The target is an ester cyclase from the Terrabacteria group.

Target sequence: METTAKTASELVRSTPPSPLQVAFRELELYDVGNVTRVEEVFSPDFIDHTPLNPEEPGIVGMRALVENVCAGFTNIVHRVLFYRELPDGLVLIHWEMTATHTGEFLGVPATGKPVALKGIDIFRIVDGKVAELYHVEEMLKLAQQLGAQLG

Starting minibinder sequence: SLSISELLLGLQQIFDPDGPEEDRKKYFNYLKFKFKDSPYLELIKEIGEEFGFEDEDVEDYEEEDFEGLDLPLNQ

In silico complex, binder last:
């Protein structure tokens, strides 16, 4: 019997409280679409080291990112392909996101098309919250799926 | 010292299953070489095992052995 990669939501439910569970809860934010939980997951002193908007590397920018993704897409599911816990509260996750393009994103009106992209996140978890994030996603592949230009 | 951002960019090169296998193996060996004194070396080895790369010994390698590779870490 072939098994598929578990979703962020499945992993949150099956993982005891830990830095690893917090990292899964961060991915789950998109899947449940509840922006009000951003402050529950991220430290008020949070820093995004690889922000899409370099002028907003803190929690304001992260909330905007979650809002923009959830406004552009529905049926968002993150599947965890690979993860490792590291010393000092670091967690690495390789994921695949699938979703439907149902709102404006990257200047492109909703197309109704399914999208998929992979990414890698490295989280630093401190006191049960995400304090730092390093991330990269297949943004060129996403733009191609939407028919958009990345700059 | 090498940063987590540099590690992340290097790892992305080896995650692409459609990339040439020989290039991904060269990137994997380069990451082991660059991070040889880093606490992240064991993570890199675990990732290589997950993707089926052989854990070759890079102890005797030097920077010249990787000249000509188009690596994001050198930019």
């Amino acid at each position: 019997m072939e098994t598929t990669a578990k979703t962020a939501s499945e992993l949150v439910r099956s993982t005891p409280p830990s830095p690893l569970q917090v990292a899964f809860r961060e991915l789950e934010l998109y899947d449940v679409g509840n922006v009000t939980r951003v402050e529950e997951v991220f430290s008020p002193d949070f820093i995004d080291h690889t922000p899409l908007n370099p002028e907003e590397p803190g929690i304001v920018g992260m909330r905007a990112l979650v809002e923009n993704v959830c406004a552009g897409f529905t049926n968002i599911v993150h599947r965890v392909l690979f993860y490792r816990e590291l010393p000092d509260g670091l967690v690495l996750i390789h994921w695949e996101m699938t979703a439907t393009h149902t709102g404006e994103f990257l200047g492109v009106p909703a197309t109704g098309k399914p999208v998929a992209l992979k990414g890698i996140d490295i989280f630093r978890i401190v006191d049960g919250k995400v304090a730092e994030l390093y991330h990269v996603e297949e943004m060129l592949k996403l733009a191609q799926q939407l028919g958009a230009q990345l700059g | 010292s090498l940063s987590i951002s540099e590690l992340l960019l290097g790892l992305q090169q080896i995650f692409d299953p459609d990339g040439p296998e020989e290039d991904r193996k060269k990137y994997f060996n380069y990451l082991k070489f660059k991070f040889k004194d880093s606490p992240y070396l064991e993570l890199i080895k675990e990732i290589g095992e997950e993707f089926g790369f052989e854990d070759e010994d890079v102890e005797d390698y030097e920077e010249e052995d990787f000249e000509g590779l188009d690596l994001p870490l050198n930019q």

All structures and effects described here come from computation rather than experiment.

## Mutant 1: I4R/E50Y

When I4R/E50Y is introduced, the predicted complex with the target is about as tight as before. Binder I4, in helix 1, lies against target L90, I122 and Y134; arginine loses I122 but adds a hydrogen bond to Y134. In helix 3, binder Y50 keeps the contact with target F82 and hydrogen-bonds to the backbone of target L81. Gains and losses may cancel, and the starting design remains the current lead.

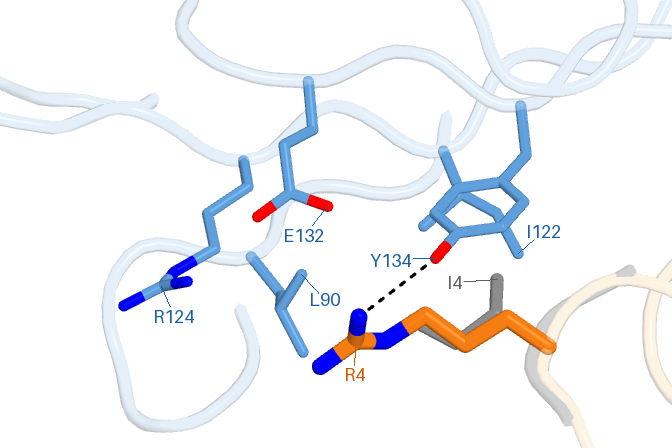
Binder change I4R, with the old side chain in gray, the new one in orange and target L90, I122, R124, E132 and Y134 in blue. The close-ups each come from a single predicted structure, whose polar contacts are dashed; some don't hold up in repeat predictions, and the text doesn't count them.

## Mutant 2: L11D

The L11D variant's predicted grip on the target is far looser than before. Binder L11, in helix 1, only grazes target L92 and I120, yet the mutant cannot be placed reliably on the target. A carboxylate is costly to strip of water, so even a lightly engaged position may tolerate it poorly when its neighbors are hydrophobic. L11 is kept.

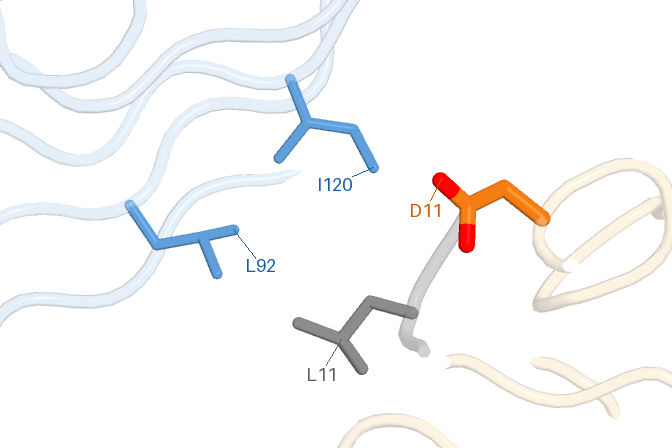
Binder change L11D near target L92 and I120, with the mutant superimposed on the earlier design's pose.

## Mutant 3: E46Y

Under E46Y, the computed affinity of this binder moves downward. Binder E46, in helix 3, forms a salt bridge with target R84. Tyrosine rests against target F82 instead, and binder L43 also loses contact with R84. The new aromatic contact apparently does not repay the lost hold on the arginine, and the change is dropped.

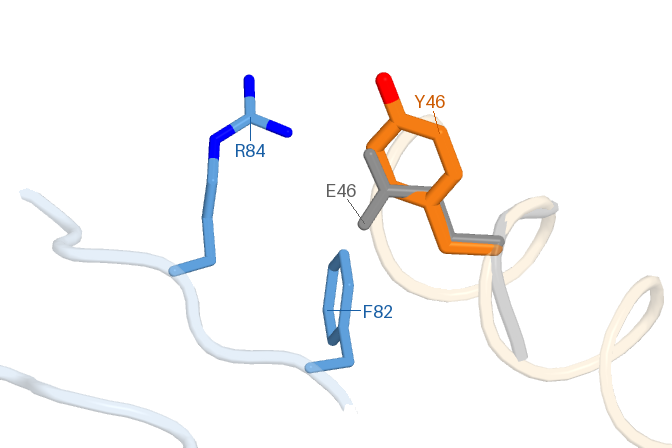
Binder change E46Y near target F82 and R84, with the old binder superimposed on the new pose.

## Mutant 4: I4D/Y40I

When I4D/Y40I is introduced, the modelled complex is weaker. In the current lead, binder I4 and Y40, the latter in helix 3, both touch target L90. The mutant has no dependable pose from which to read new contacts. Either a charge beside hydrophobic residues or the loss of the ring could be responsible, and neither change is kept.

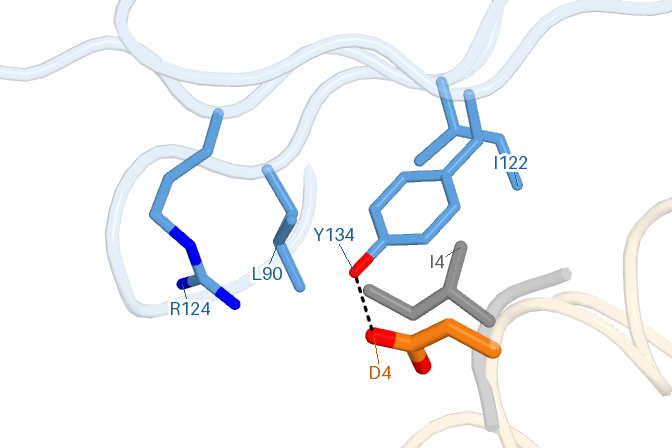
Binder change I4D with target L90, I122, R124 and Y134.

## Mutant 5: I4Y/E50R

The I4Y/E50R variant's grip is predicted to be much looser than the current lead's. Binder I4 normally meets target L90, I122 and Y134, and binder E50 meets target F82, but the mutant's placement is uncertain. Tyrosine may crowd the first site, or arginine may be repelled by target R84 near the second. Both changes are discarded.

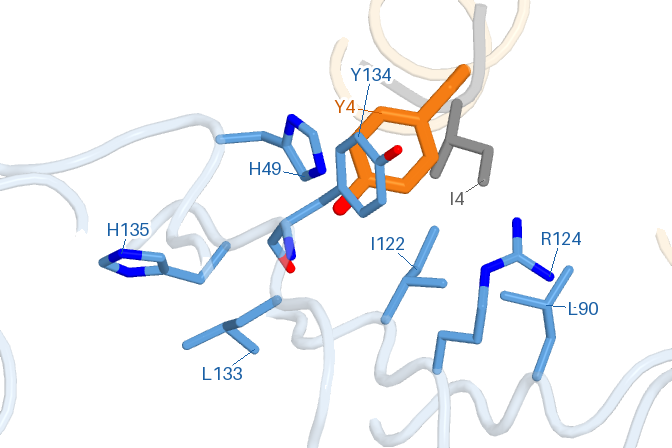
Binder change I4Y, superimposed on the earlier design's pose, among target residues including L90, I122 and Y134.

## Mutant 6: Y40F

Under Y40F, the predicted affinity moves upward. Binder Y40 touches target L90, whereas F40 reaches both L86 and L90. Removing the hydroxyl preserves the ring and leaves a wholly nonpolar side chain, which probably suits these leucines better. This mutant becomes the current lead.

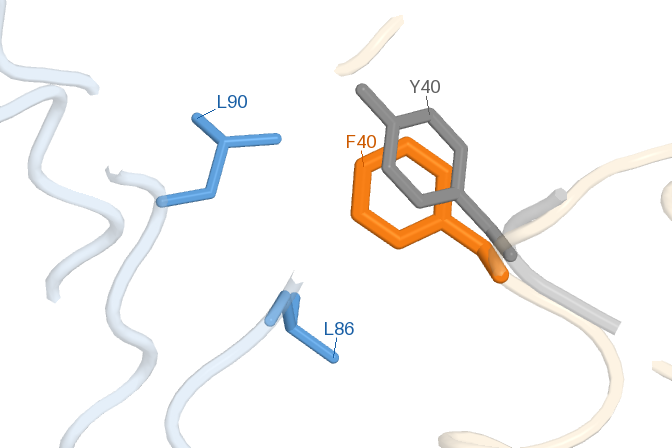
Binder change Y40F beside target L86 and L90.

## Mutant 7: L43K

When L43K is introduced, the complex is predicted to be far weaker. Binder L43, in helix 3, sits against target R84 and L86, and no reliable arrangement emerges with lysine. The change likely sacrifices hydrophobic packing while bringing a positive charge up to the target arginine. L43 stays.

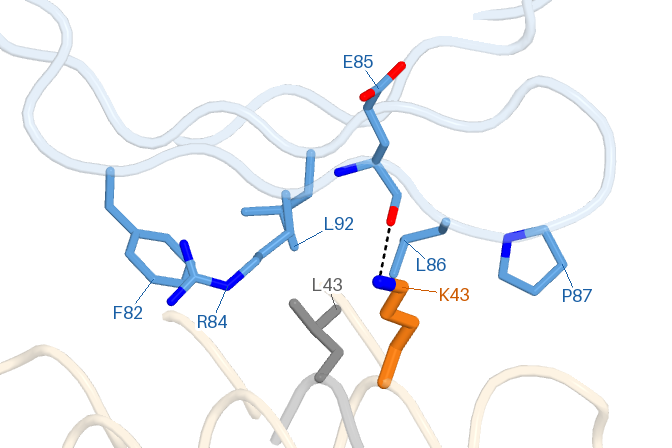
Binder change L43K among target residues including F82, R84, L86 and L92.

## Mutant 8: Q12L/E46D

The Q12L/E46D variant's modelled grip is tighter than before. Binder Q12, in helix 1, touches only target V136, while leucine also reaches I120 and E138. Binder D46 preserves the salt bridge with target R84 and now packs against that residue too. Elsewhere, binder L9 gains contact with target V136, and binder F15 with target F82.

Leucine plausibly covers the hydrophobic strand surface better than glutamine, and the shorter acid may fit more snugly against the arginine. Their contributions cannot be separated, and both pass into the current lead.

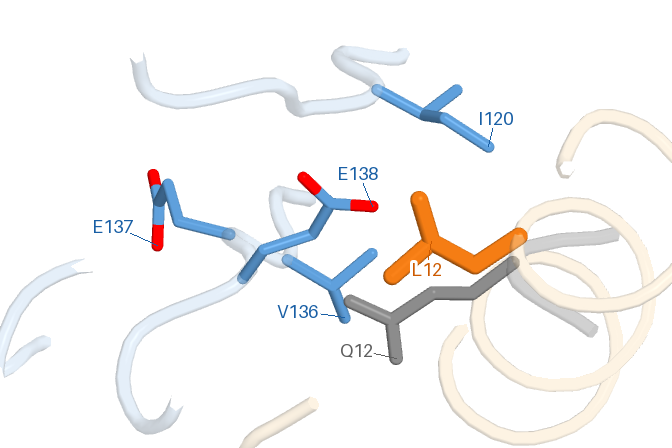
Binder change Q12L with target I120, V136, E137 and E138.

## Mutant 9: S5E/G19L/E67P

Under S5E/G19L/E67P, the computed affinity rises. Binder S5, in helix 1, scarcely reaches the target loop residue T50, whereas the longer glutamate rests against it. Binder loop positions 19 and 67 make no lasting target contact before or after.

Binder D18 gains a salt bridge with target K141, although binder D16 approaches the like-charged target E138 and binder L8 loses target H135. The added packing and ion pairing may outweigh these costs, but no single change can be credited. All three are carried into the current lead.

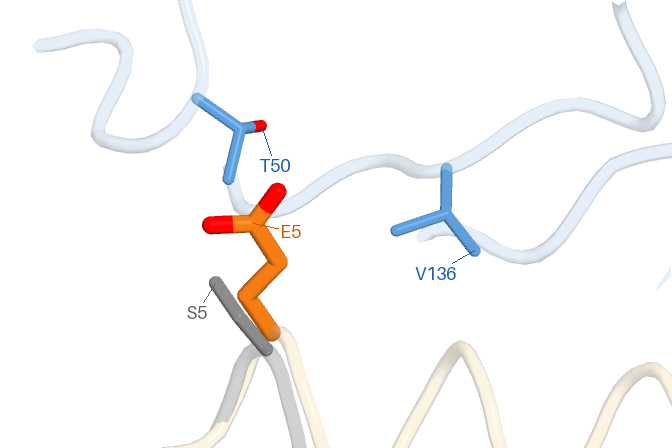
Binder change S5E near target T50 and V136.

## Mutant 10: I47V/E62S

When I47V/E62S is introduced, the predicted strength of the complex is essentially no different. Binder position 47, in helix 3, touches target F82 as either isoleucine or valine, and binder L43 gains target L92. Binder loop position 62 has no stable contact in either form. Valine seems large enough to preserve the packing, but neither change is adopted.

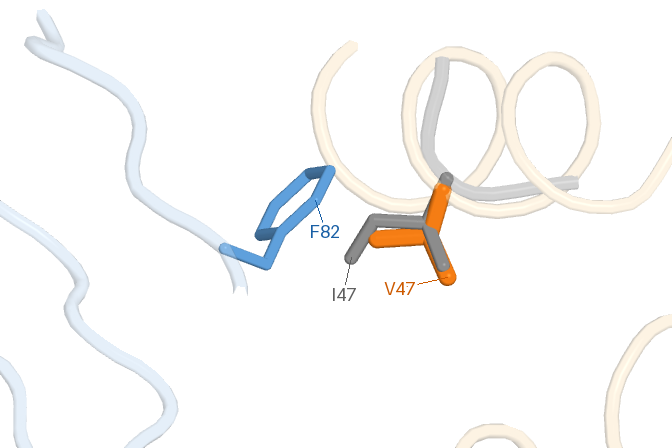
Binder change I47V beside target F82.

## Mutant 11: I4P

The I4P variant's expected grip is looser than before. In the current lead, binder I4 touches only target Y134. Proline keeps this contact, and binder L8 regains target H135, so the contacts do not explain the decline. Proline's constrained backbone might disturb the start of helix 1. I4 is retained.

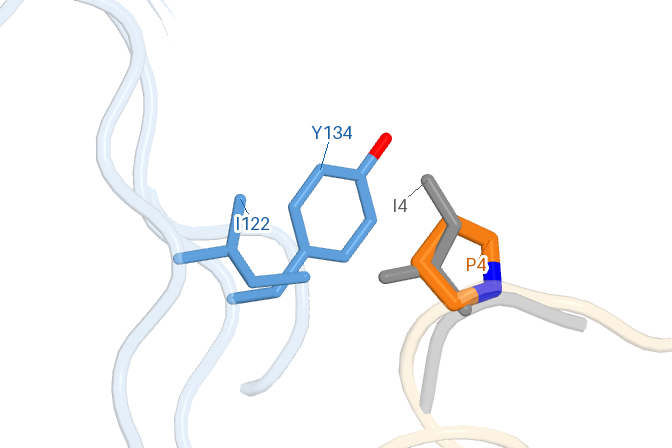
Binder change I4P with target I122 and Y134.

## Mutant 12: I14V/E63D

Under I14V/E63D, the predicted affinity hardly moves. Neither binder position 14, in helix 1, nor position 63, in a loop, engages the target consistently before or after. Each side chain loses a carbon but keeps its chemical character, which probably leaves the interface undisturbed. The current lead stands.

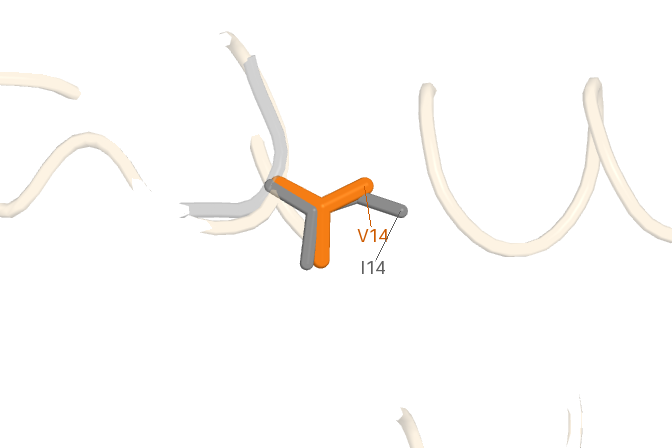
Binder change I14V, with no target residue near enough to be drawn.

## Mutant 13: F15Y/Q75F

When F15Y/Q75F is introduced, the computed complex is weaker. Binder F15, in helix 1, lies against target F82, H94 and I120. Tyrosine loses F82, although binder L43 picks up target L92. The binder's terminal position 75 has no persistent contact either way. A hydroxyl poorly suited to a largely nonpolar site is a plausible cause, but Q75F cannot be excluded. Neither change is kept.

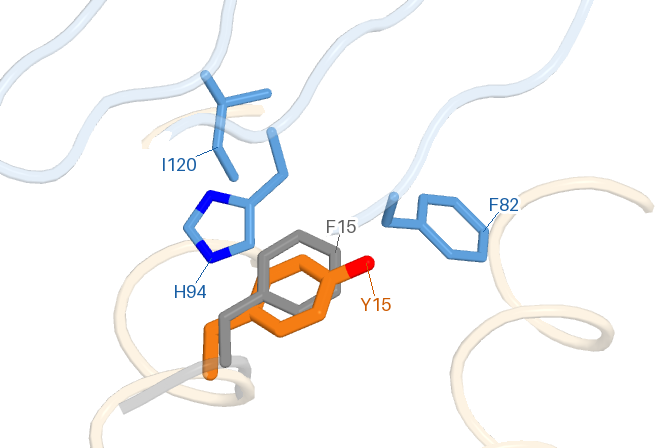
Binder change F15Y with target F82, H94 and I120.

## Mutant 14: I47V/E59D

The I47V/E59D variant's predicted grip is not appreciably tighter or looser than before. Binder V47 again preserves the contact with target F82, and binder loop position 59 remains without a regular partner. Binder F40 gains target L86 and binder L43 gains target L92, so extra contacts need not bring a better outcome. The current lead is unchanged.

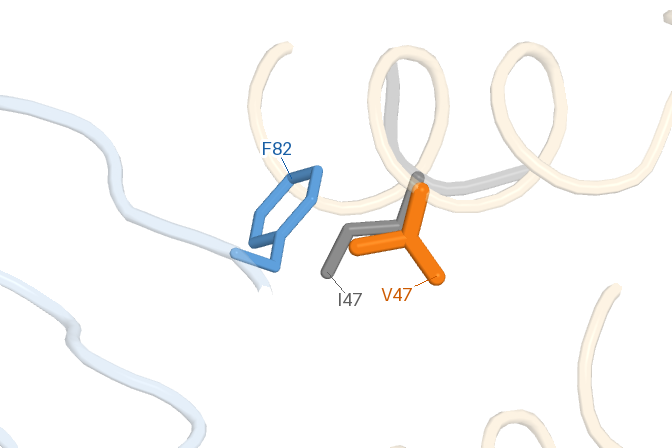
Binder change I47V next to target F82.

## Mutant 15: I47V

Under I47V alone, the modelled affinity stays about level. Valine takes over isoleucine's contact with target F82, and binder L43 once more reaches target L92. This suggests that the extra carbon is dispensable, and that E62S and E59D were not masking an effect in the paired mutants. The current lead keeps I47.

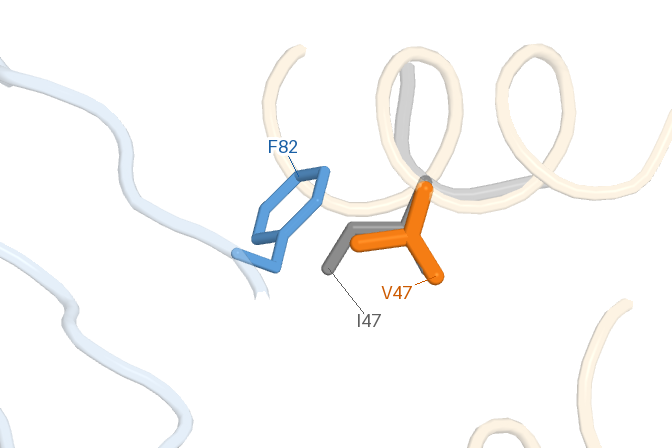
Binder change I47V with target F82.

## Mutant 16: L8T/F15Y/D16L

When L8T/F15Y/D16L is introduced, the predicted complex is far weaker. Binder L8, in helix 1, spans target I120, I122, Y134 and V136, but the smaller, more polar threonine meets only H135 and V136. Binder Y15 loses target F82 while hydrogen-bonding to H94 and reaching K118, G119 and E138. D16L removes the like-charge pairing with target E138, along with a salt bridge to target K141.

The binder also shifts: its I4 gains target L90, its L12 loses target G119 and E138, and its D18 no longer pairs with K141. Lost hydrophobic packing and salt bridges probably outweigh the gains, though each change's share is unknown. None is retained.

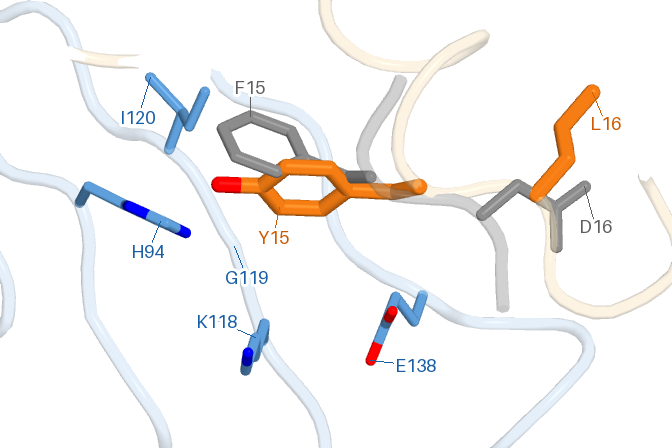
Binder changes F15Y/D16L near target H94, K118, G119, I120 and E138, with the old binder superimposed on the new pose.

## Mutant 17: L8F/I47L

The L8F/I47L variant's computed grip is far looser than before. At binder position 8, phenylalanine loses target I120 and adds T50 and H135. Binder L47 keeps target F82 and adds L92. The binder settles differently, with its E5 moving from target T50 to Y134. Binder I4 and F15 gain target L90 and K118, respectively, while binder L9 and L12 lose target V136 and G119.

The bulky ring may push helix 1 out of its preferred seat, although I47L could also contribute. Both changes are set aside.

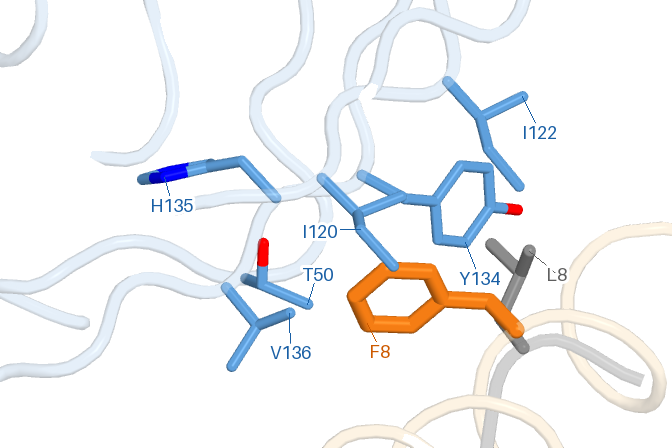
Binder change L8F among target T50, I120, I122, Y134, H135 and V136, with the old binder superimposed on the new pose.

## Resulting design

The best design is mutant 9, which carries S5E/Q12L/G19L/Y40F/E46D/E67P and is predicted to bind far better than the starting sequence. Its interface is modelled with confidence.

Final sequence: SLSIEELLLGLLQIFDPDLPEEDRKKYFNYLKFKFKDSPFLELIKDIGEEFGFEDEDVEDYEEEDFPGLDLPLNQ

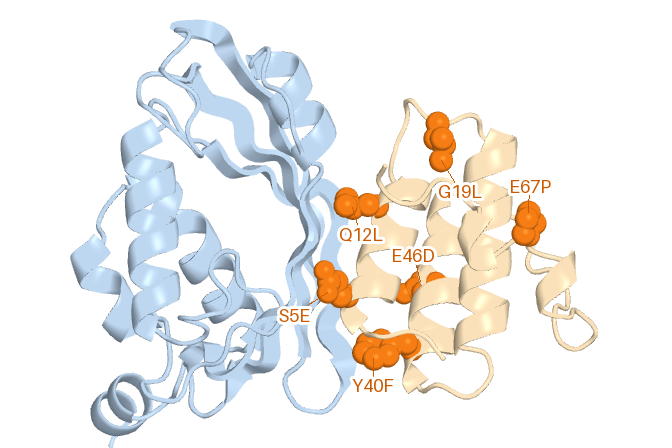
The whole final complex, with the target in pale blue, the binder in pale orange and side chains that differ from the start as orange spheres.

## What the target favors

The predictions favor a binder that lays hydrophobic side chains from helices 1 and 3 across the target's strands. In helix 1, leucines at 8, 9 and 12 together cover target I120, I122, Y134 and V136, and phenylalanine at 15 meets target F82, H94 and I120. Binder I4 and E5 extend this face over target Y134 and T50. In helix 3, phenylalanine is preferred to tyrosine at 40, where it touches target I122 in the final model. Leucine suits position 43, and either isoleucine or valine serves at 47 against target F82.

The favored design also meets the target's positive charges with acids. Binder D46 and E50 pair with target R84, and binder D16 and D18 with target K141, despite the closeness of D16 to target E138. The changes tried at binder positions 14, 59, 62 and 63 appear to matter little.

On the binder, the predictions argue against aspartate at 11, lysine at 43, proline at 4 and tyrosine in place of the acid at 46. With less certainty, because they occur only alongside other changes, they also disfavor aspartate or tyrosine at 4, threonine or phenylalanine at 8, tyrosine at 15, and loss of the acid at 16 or a positive charge at 50.